# Shaping a minibinder for ribosomal protein uL23

The target is uL23, a protein of the large ribosomal subunit, from Chloroflexota.

Target sequence: MNPYQVVIRPIITEKSAIAAEQGQYTFLVDERANKVEIAEAVSYIFDVDVIKVRVQNRSPKFGRWGRKRVKRQSAQKKAIVTLPAGQRIEAFEGV

Starting binder, 92 residues: QDEEREARRLLRKAARILAAFLERLREIEEEAGDKSAEDRADAEAFAEIIMVFHRRRVRRLEEEGLLEAVRDSAEWADFNDAMEELERAVNQ

This is the structural model for those sequences.
Amino acid sequence: MNPYQVVIRPIITEKSAIAAEQGQYTFLVDERANKVEIAEAVSYIFDVDVIKVRVQNRSPKFGRWGRKRVKRQSAQKKAIVTLPAGQRIEAFEGV
Amino acid sequence: QDEEREARRLLRKAARILAAFLERLREIEEEAGDKSAEDRADAEAFAEIIMVFHRRRVRRLEEEGLLEAVRDSAEWADFNDAMEELERAVNQ
């Protein structure tokens, strides 16, 4: 898979920013992507080494509750990627 | 030297990555429907983060005194062109 189809976007929240201080970075990823593809995509995009990938397959959320909109294909697959000590993705630290 | 060569390699890779994000945005614009709009928003958010990431890497090169060595290089020019094009596409 193309790395830009594998990694949809970083997830930057207060919780994920705290995890990033420990070298753990959270991404929204394509539901078809496996751990190897995720590790390769993150490594390529950010020029880092990835030592571990944890995946959380989440059921579609009803976040548009009450709006009667077509539920987007929002089966959310979340990946938590661990980098070795000394490597960081500073863009995650935000402002 | 080795440091100058590494700086050129980083700029070359950065330009390639930025160009790939631009290509992804253009592909999404050619698609129609509700999924295309959501995909564009996600891709734009990611592109902004990637631009910040590479700007910070360039700032590090400047702080290390390596930027002047590559300022006249094709790699520097290509990186700046790719950054400008992506920024324009995100701000459309």

The target's site combines helical residues (Tyr4, Tyr44 to Phe46, Glu90 to Phe92), strand residues (Ile8 to Pro10, Phe27) and loops bearing Val7, Asp47 and Ile89. The binder faces it with its first two helices.

All structures and binding effects here are computed, not measured. Each trial makes replacements in the parent, the best binder so far.

## Arginine 56 to serine

Binder Arg56 hydrogen-bonds to the backbone of target Glu90 and Gly94. Should we expect serine to boost binding?

Yes, a boost is predicted, and this becomes the parent. Ser56 makes no lasting contact, but the first helix gains contacts with target Asn2 and Tyr4. Removing the long side chain may let the binder settle differently.

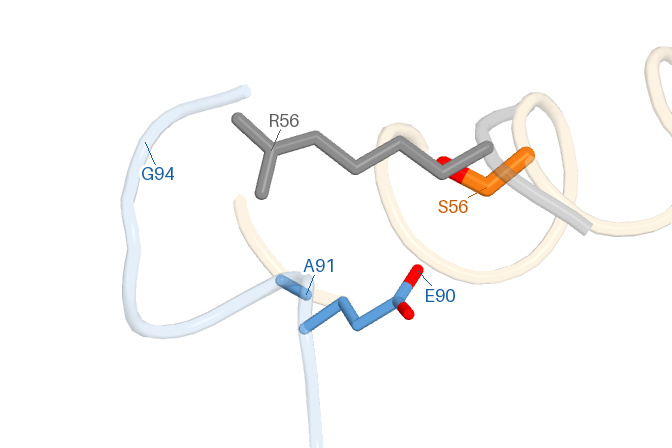
Arginine 56 to serine near target Glu90 and Gly94, with old side chains gray, new ones orange and target residues blue. In every panel, a dashed line is a polar contact in that particular model; the description keeps to bonds found in a majority of the models.

## Glutamate 23 to leucine, glutamate 27 to glutamine, glutamate 38 to methionine

Binder Glu27 hydrogen-bonds to target Gln5, while Glu23 grazes target Asn2 and Glu38 grazes target Arg72 and Ser74. Does this set help, hurt or do neither?

It hurts predicted binding, so the parent stays. None of the new residues holds a contact. These peripheral sites may offer greasy side chains little to bury against.

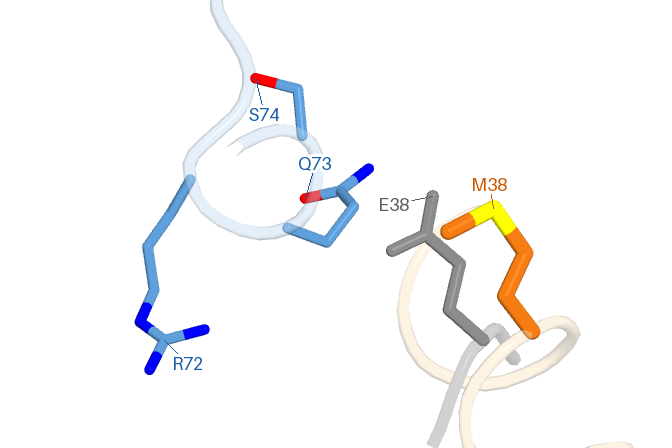
Glutamate 38 to methionine near target Arg72, Gln73 and Ser74.

## Phenylalanine 21 to asparagine, aspartate 42 to histidine, phenylalanine 46 to aspartate, phenylalanine 53 to isoleucine

Binder Phe21 rests on target Tyr4, Asp42 pairs with target Arg9, and Phe53 meets target Phe46. The binder's own Phe46 nestles among target Tyr4, Val7 to Pro10, Ile45 and Phe46. Does this variant outperform the parent?

No, it is predicted to fall far short, and is dropped. No reliable pose emerges. Burying aspartate in a hydrophobic hollow is a plausible cause, though four replacements share the result.

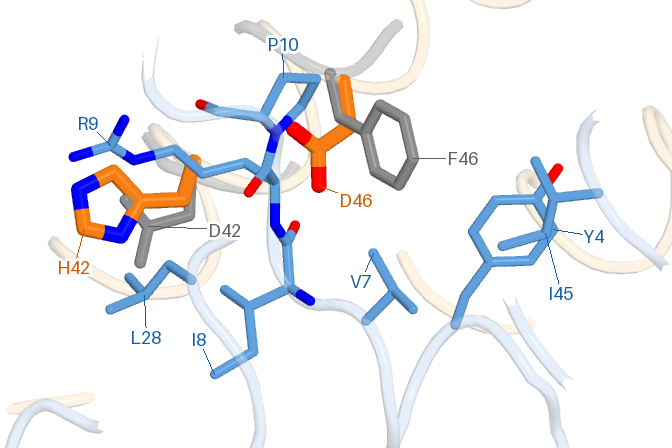
Phenylalanine 46 to aspartate and aspartate 42 to histidine, laid onto the parent's pose near target Val7 to Pro10.

## Arginine 24 to histidine, aspartate 42 to asparagine, alanine 45 to glutamate

Binder Arg24 lies against target Tyr4 and Gln5. Asp42 forms a salt bridge with target Arg9, which Ala45 only brushes. Which way does binding move?

Upward, by prediction, and all three are kept. His24 stays on Tyr4, Asn42 hydrogen-bonds to the target's arginine, and Glu45 takes over the salt bridge. Two polar partners may hold that arginine better than one.

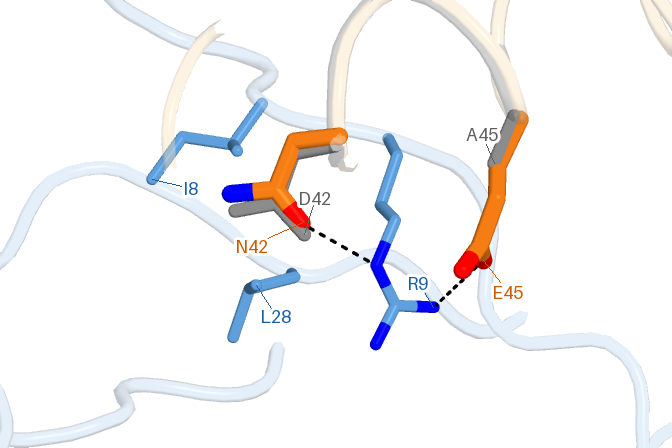
Aspartate 42 to asparagine and alanine 45 to glutamate beside target Ile8 and Arg9.

## Lysine 13 to histidine

Binder Lys13 forms a salt bridge with target Asp47. Does the histidine variant bind more tightly?

Yes, in the model, and it becomes the parent. His13 touches target Tyr44 and Asp47 and hydrogen-bonds to the Tyr44 backbone, while binder Arg9 picks up the salt bridge. The gain may come from adding contacts without sacrificing the charge pair.

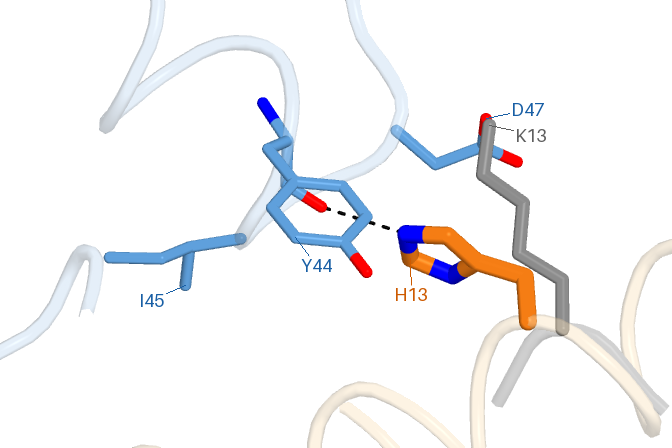
Lysine 13 to histidine beside target Tyr44, Ile45 and Asp47.

## Isoleucine 17 to valine, isoleucine 49 to leucine, isoleucine 50 to valine, phenylalanine 53 to histidine

Binder Ile17 touches target Tyr4, Tyr44 and Ile45; Ile49, target Pro10 and Ile12; Ile50, target Tyr4; and Phe53, target Phe46 and Ile89. Should we expect a boost?

Yes, one is predicted, and all four carry forward. Val17 stays on target Tyr44 and Ile45, Leu49 reaches target Phe46, Ala91 and Phe92, and Val50 meets target Ile45 and Phe46. Binder His53 and the unchanged His54 hydrogen-bond to the target backbone at Phe46 and Ile45, respectively. Together, the replacements seem to seat the second helix more snugly.

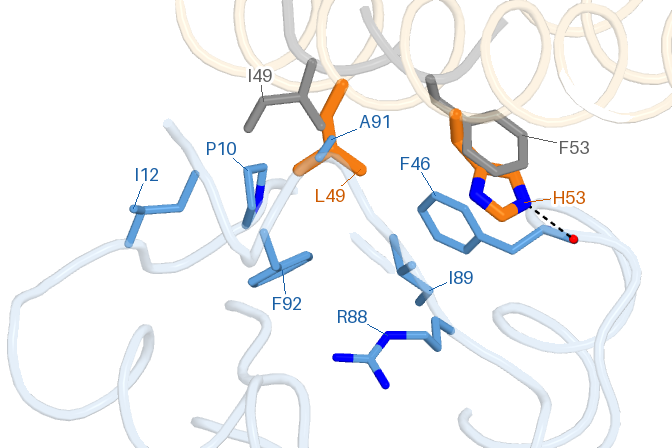
Isoleucine 49 to leucine and phenylalanine 53 to histidine near target Pro10, Phe46 and Phe92.

## Histidine 13 to glutamine, alanine 20 to valine, histidine 53 to glutamine

Binder His13 and His53 bond to the target backbone at Tyr44 and Phe46, and Ala20 skims target Tyr4 and Tyr44. Helpful, harmful or neutral?

Very harmful to predicted binding, so the parent stands. Both glutamines preserve those bonds, Gln53 adds more, and Val20 leans on Tyr4. Binder Asn42 loses its bond to target Arg9, but the contacts do not explain so large a drop.

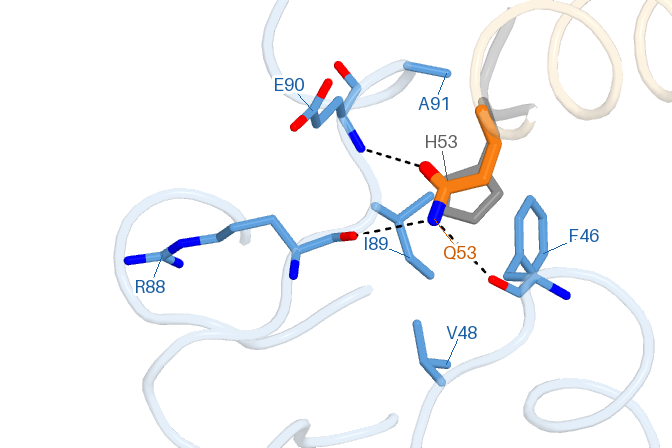
Histidine 53 to glutamine near target Phe46, Arg88 and Glu90.

## Phenylalanine 46 to arginine, leucine 49 to valine, arginine 60 to glycine

Binder Phe46 fills the hollow around target Val7, Pro10 and Phe27. Leu49 covers target Pro10, Phe46, Ala91 and Phe92, and Arg60 pairs with target Glu90. Does this variant beat the parent?

No, it is modelled as far weaker and is set aside. Arg46 bonds to the target backbone but gives up most of the ring's packing, Val49 loses Phe92, and Gly60 loses the salt bridge. The new hydrogen bonds probably cannot repay those combined losses.

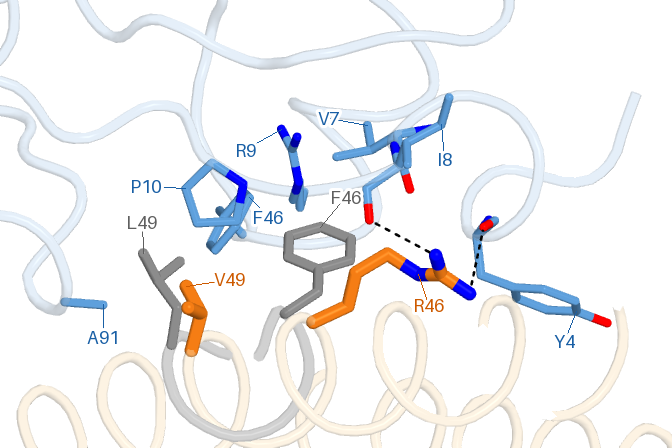
Phenylalanine 46 to arginine and leucine 49 to valine near target Val7, Ile8 and Pro10.

## Valine 50 to arginine

Binder Val50 sits against target Ile45 and Phe46. In which direction does binding change?

Steeply downward, by prediction, and valine stays. The model finds no convincing pose. A long, charged side chain probably cannot fit this close hydrophobic contact.

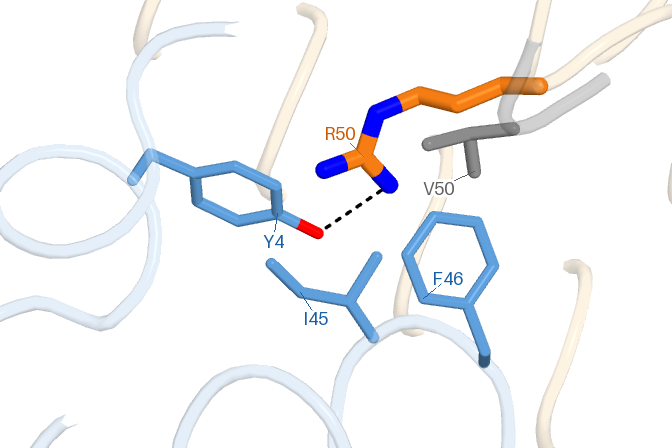
Valine 50 to arginine near target Tyr4, Ile45 and Phe46.

## Phenylalanine 21 to leucine

Binder Phe21 rests on target Tyr4. Does leucine give tighter binding?

No, predicted binding is about as tight, and the parent is retained. Leu21 makes the same contact, suggesting that a nonpolar surface suffices without an aromatic ring.

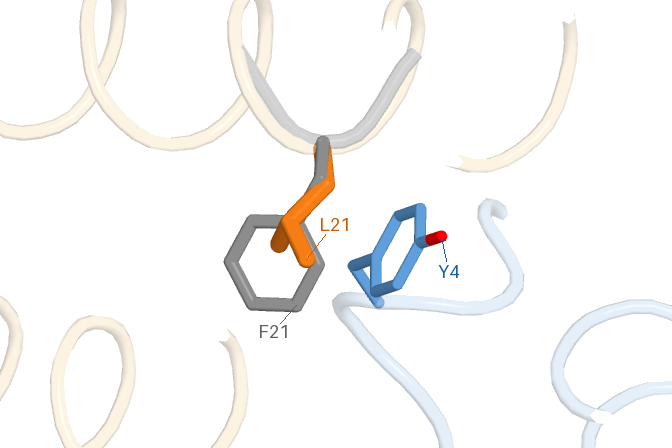
Phenylalanine 21 to leucine beside target Tyr4.

## Arginine 16 to aspartate

Binder Arg16 only brushes target Tyr44. Should we expect the charge reversal to boost binding?

No, expect little change, so arginine stays. Asp16 is just as marginal, and with no close partner its charge seems unimportant.

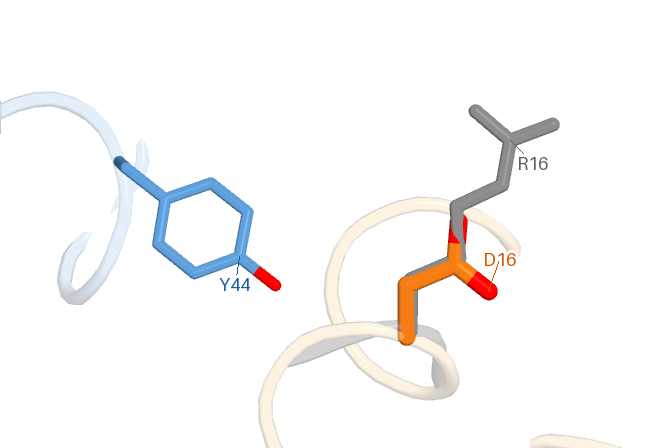
Arginine 16 to aspartate near target Tyr44.

## Arginine 9 to lysine, phenylalanine 21 to leucine, phenylalanine 46 to tryptophan

Binder Arg9 pairs with target Asp47, Phe21 touches target Tyr4, and Phe46 occupies the hollow. Does the trio help, hurt or do neither?

It hurts greatly in the prediction and is discarded. Lys9 loses the salt bridge, while Trp46 keeps most of the packing and bonds to the backbone of target Val7 and Ile8. Since Leu21 is neutral alone, the lost bridge or the bulkier ring is the likelier cause.

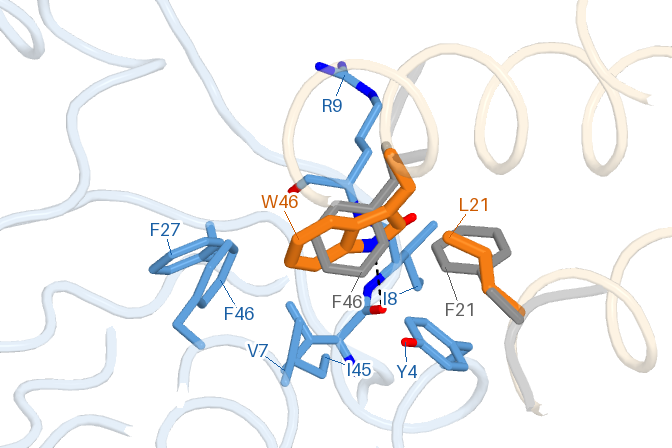
Phenylalanine 46 to tryptophan and phenylalanine 21 to leucine near target Tyr4, Val7 and Ile8.

## Histidine 13 to arginine, alanine 20 to leucine, phenylalanine 46 to valine

Binder His13 bonds to the backbone of target Tyr44, Ala20 grazes target Tyr4 and Tyr44, and Phe46 reaches into the hollow. Is this variant ahead of the parent?

No, its computed binding is weaker, and the parent remains. Arg13 trades the backbone bond for a salt bridge with target Asp47, and Leu20 gains packing. Val46 touches only target Arg9, so an underfilled hollow may outweigh the gains.

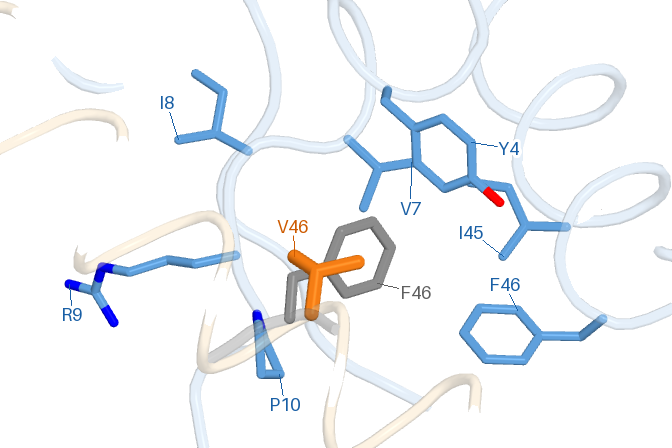
Phenylalanine 46 to valine near target Val7, Arg9 and Pro10.

## Histidine 54 to leucine

Binder His54 hydrogen-bonds to the backbone of target Ile45. Which way does binding go?

Sharply downward in the model, so histidine is kept. Leu54 holds no contact, and binder Val50 slips off Ile45. Leucine's side chain cannot hydrogen-bond, which suggests that the lost bond helps anchor the helix.

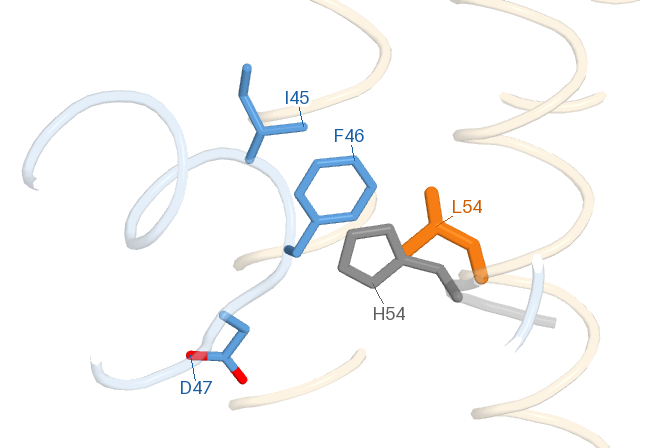
Histidine 54 to leucine beside target Ile45, Phe46 and Asp47.

## Phenylalanine 21 to leucine, phenylalanine 46 to leucine, arginine 60 to lysine

Binder Phe21 touches target Tyr4, Phe46 contacts much of the hollow, and Arg60 pairs with target Glu90. Does this variant bind more tightly?

Yes, it is predicted to, and becomes the parent. Leu21 and Lys60 preserve their contacts, while Leu46 touches just target Tyr4, Val7 and Pro10. Leucine may fit comfortably while still reaching deeper than valine, though the credit cannot be assigned to it alone.

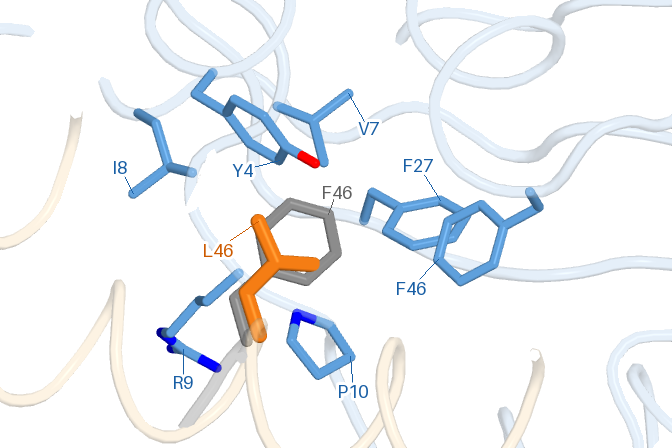
Phenylalanine 46 to leucine among target Tyr4, Val7 and Pro10.

## Histidine 13 to tyrosine, glutamate 45 to glutamine, leucine 49 to proline, valine 50 to isoleucine

Binder His13 meets target Tyr44 and Asp47, Glu45 touches target Pro10, and Val50 meets target Ile45 and Phe46. Leu49 spans target Pro10, Phe46, Ile89, Ala91 and Phe92. Should we expect a boost?

No, a decline is predicted, and the parent holds. Tyr13 and Ile50 keep their contacts and Gln45 shifts to target Arg9, but Pro49 retains only Phe92. Proline may both strip packing and strain the helix.

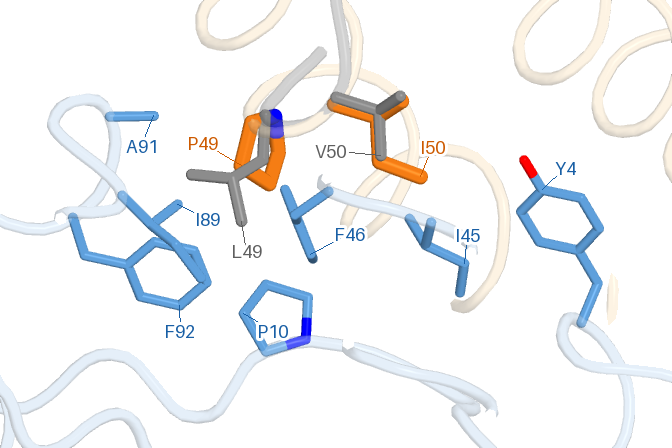
Leucine 49 to proline and valine 50 to isoleucine near target Ile45, Phe46 and Phe92.

## Leucine 21 to aspartate, leucine 46 to phenylalanine, histidine 53 to proline

Binder Leu21 and Leu46 both touch target Tyr4, and His53 bonds to the backbone of target Phe46. Help, harm or no effect?

Great harm is predicted, with no dependable pose, and nothing is kept. Earlier parents tolerate phenylalanine at 46, so suspicion falls on the charge beside Tyr4 and the proline inside a helix.

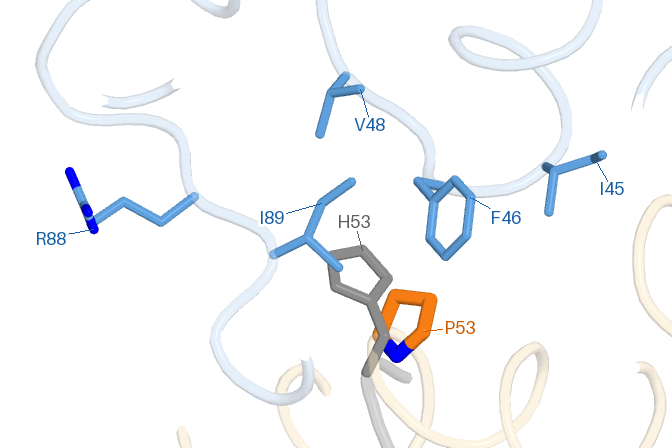
Histidine 53 to proline, laid onto the parent's pose near target Phe46 and Ile89.

## Leucine 10 to serine, arginine 16 to glutamine, asparagine 42 to aspartate, glutamate 45 to aspartate

Binder Leu10 and Arg16 skim target Asp47 and Tyr44, respectively. Asn42 hydrogen-bonds to target Arg9, and Glu45 touches target Pro10. Does this variant outperform the parent?

No, the two are computed to be about level, and the parent stays. Ser10 and Gln16 remain marginal. Asp42 forms a salt bridge with the target's arginine while Asp45 loosens its contact, changes that may be minor or may cancel.

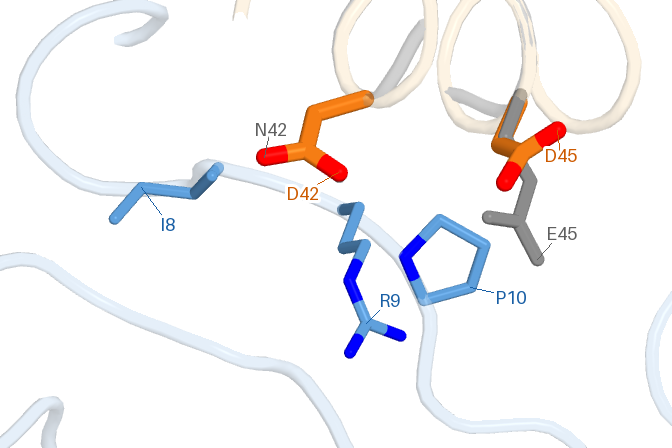
Asparagine 42 to aspartate and glutamate 45 to aspartate beside target Ile8, Arg9 and Pro10.

## Glutamate 45 to serine, leucine 46 to glycine, histidine 53 to phenylalanine

Binder Glu45 and Leu46 touch target Pro10, with Leu46 also reaching target Tyr4 and Val7. His53 bonds to the backbone of target Phe46. Where does binding head?

Far downward, by prediction, so the parent is unchanged. Ser45 touches target Arg9, Gly46 leaves the hollow nearly empty, and Phe53 packs without the hydrogen bond. The lost packing and lost bond probably both contribute.

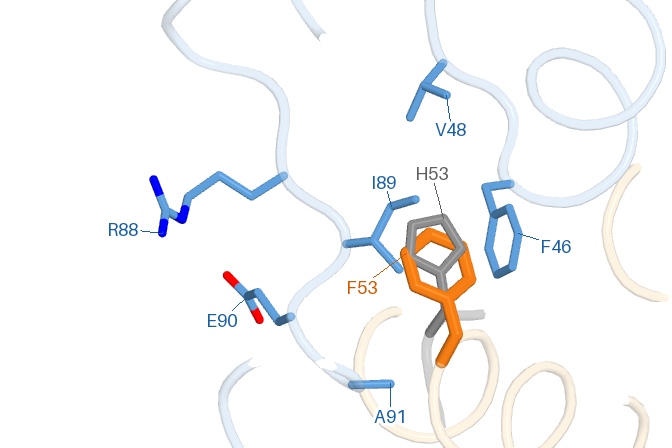
Histidine 53 to phenylalanine near target Phe46 and Ile89.

## What this target wants

The best design is the one that introduces Leu21, Leu46 and Lys60. It has a confidently modelled interface and is predicted to bind far better than the start.

Final sequence: QDEEREARRLLRHAARVLAALLEHLREIEEEAGDKSAEDRANAEELAELVMVHHRSRVRKLEEEGLLEAVRDSAEWADFNDAMEELERAVNQ

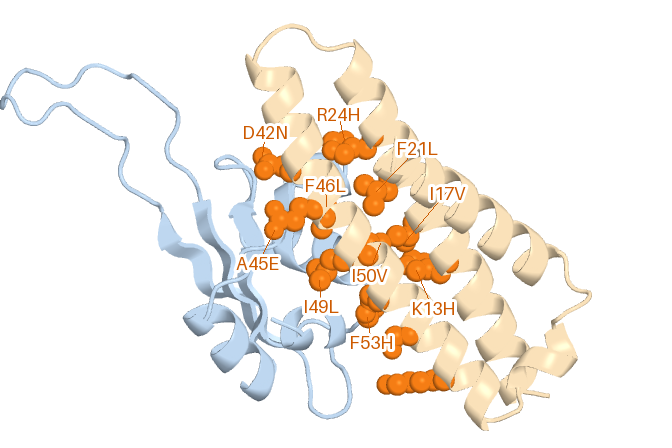
The final complex, with the target pale blue, the binder pale orange and side chains that differ from the start as orange spheres.

The predictions favor a hydrophobic center of moderately sized side chains. Binder Leu46, Leu49 and Val50 cover the target patch around Val7, Pro10, Ile45, Phe46 and Phe92, while binder Val17, Ala20 and Leu21 cover target Tyr4, Tyr44 and Ile45.

Around that center, they favor histidines at binder positions 13, 24, 53 and 54, which bond to the target's backbone, with the clearest evidence at 13 and 54. At the rim, binder Arg9 and Arg57 pair with target Asp47, Lys60 pairs with target Glu90, and asparagine or aspartate at 42 meets target Arg9. Binder position 56 does better with serine than arginine, and position 16 appears tolerant.

The predictions argue against arginine at binder position 50 and leucine at 54. Less directly, because these come with other replacements, they disfavor charged, very small or very bulky residues at 46, polar residues at 21, and proline in the second helix.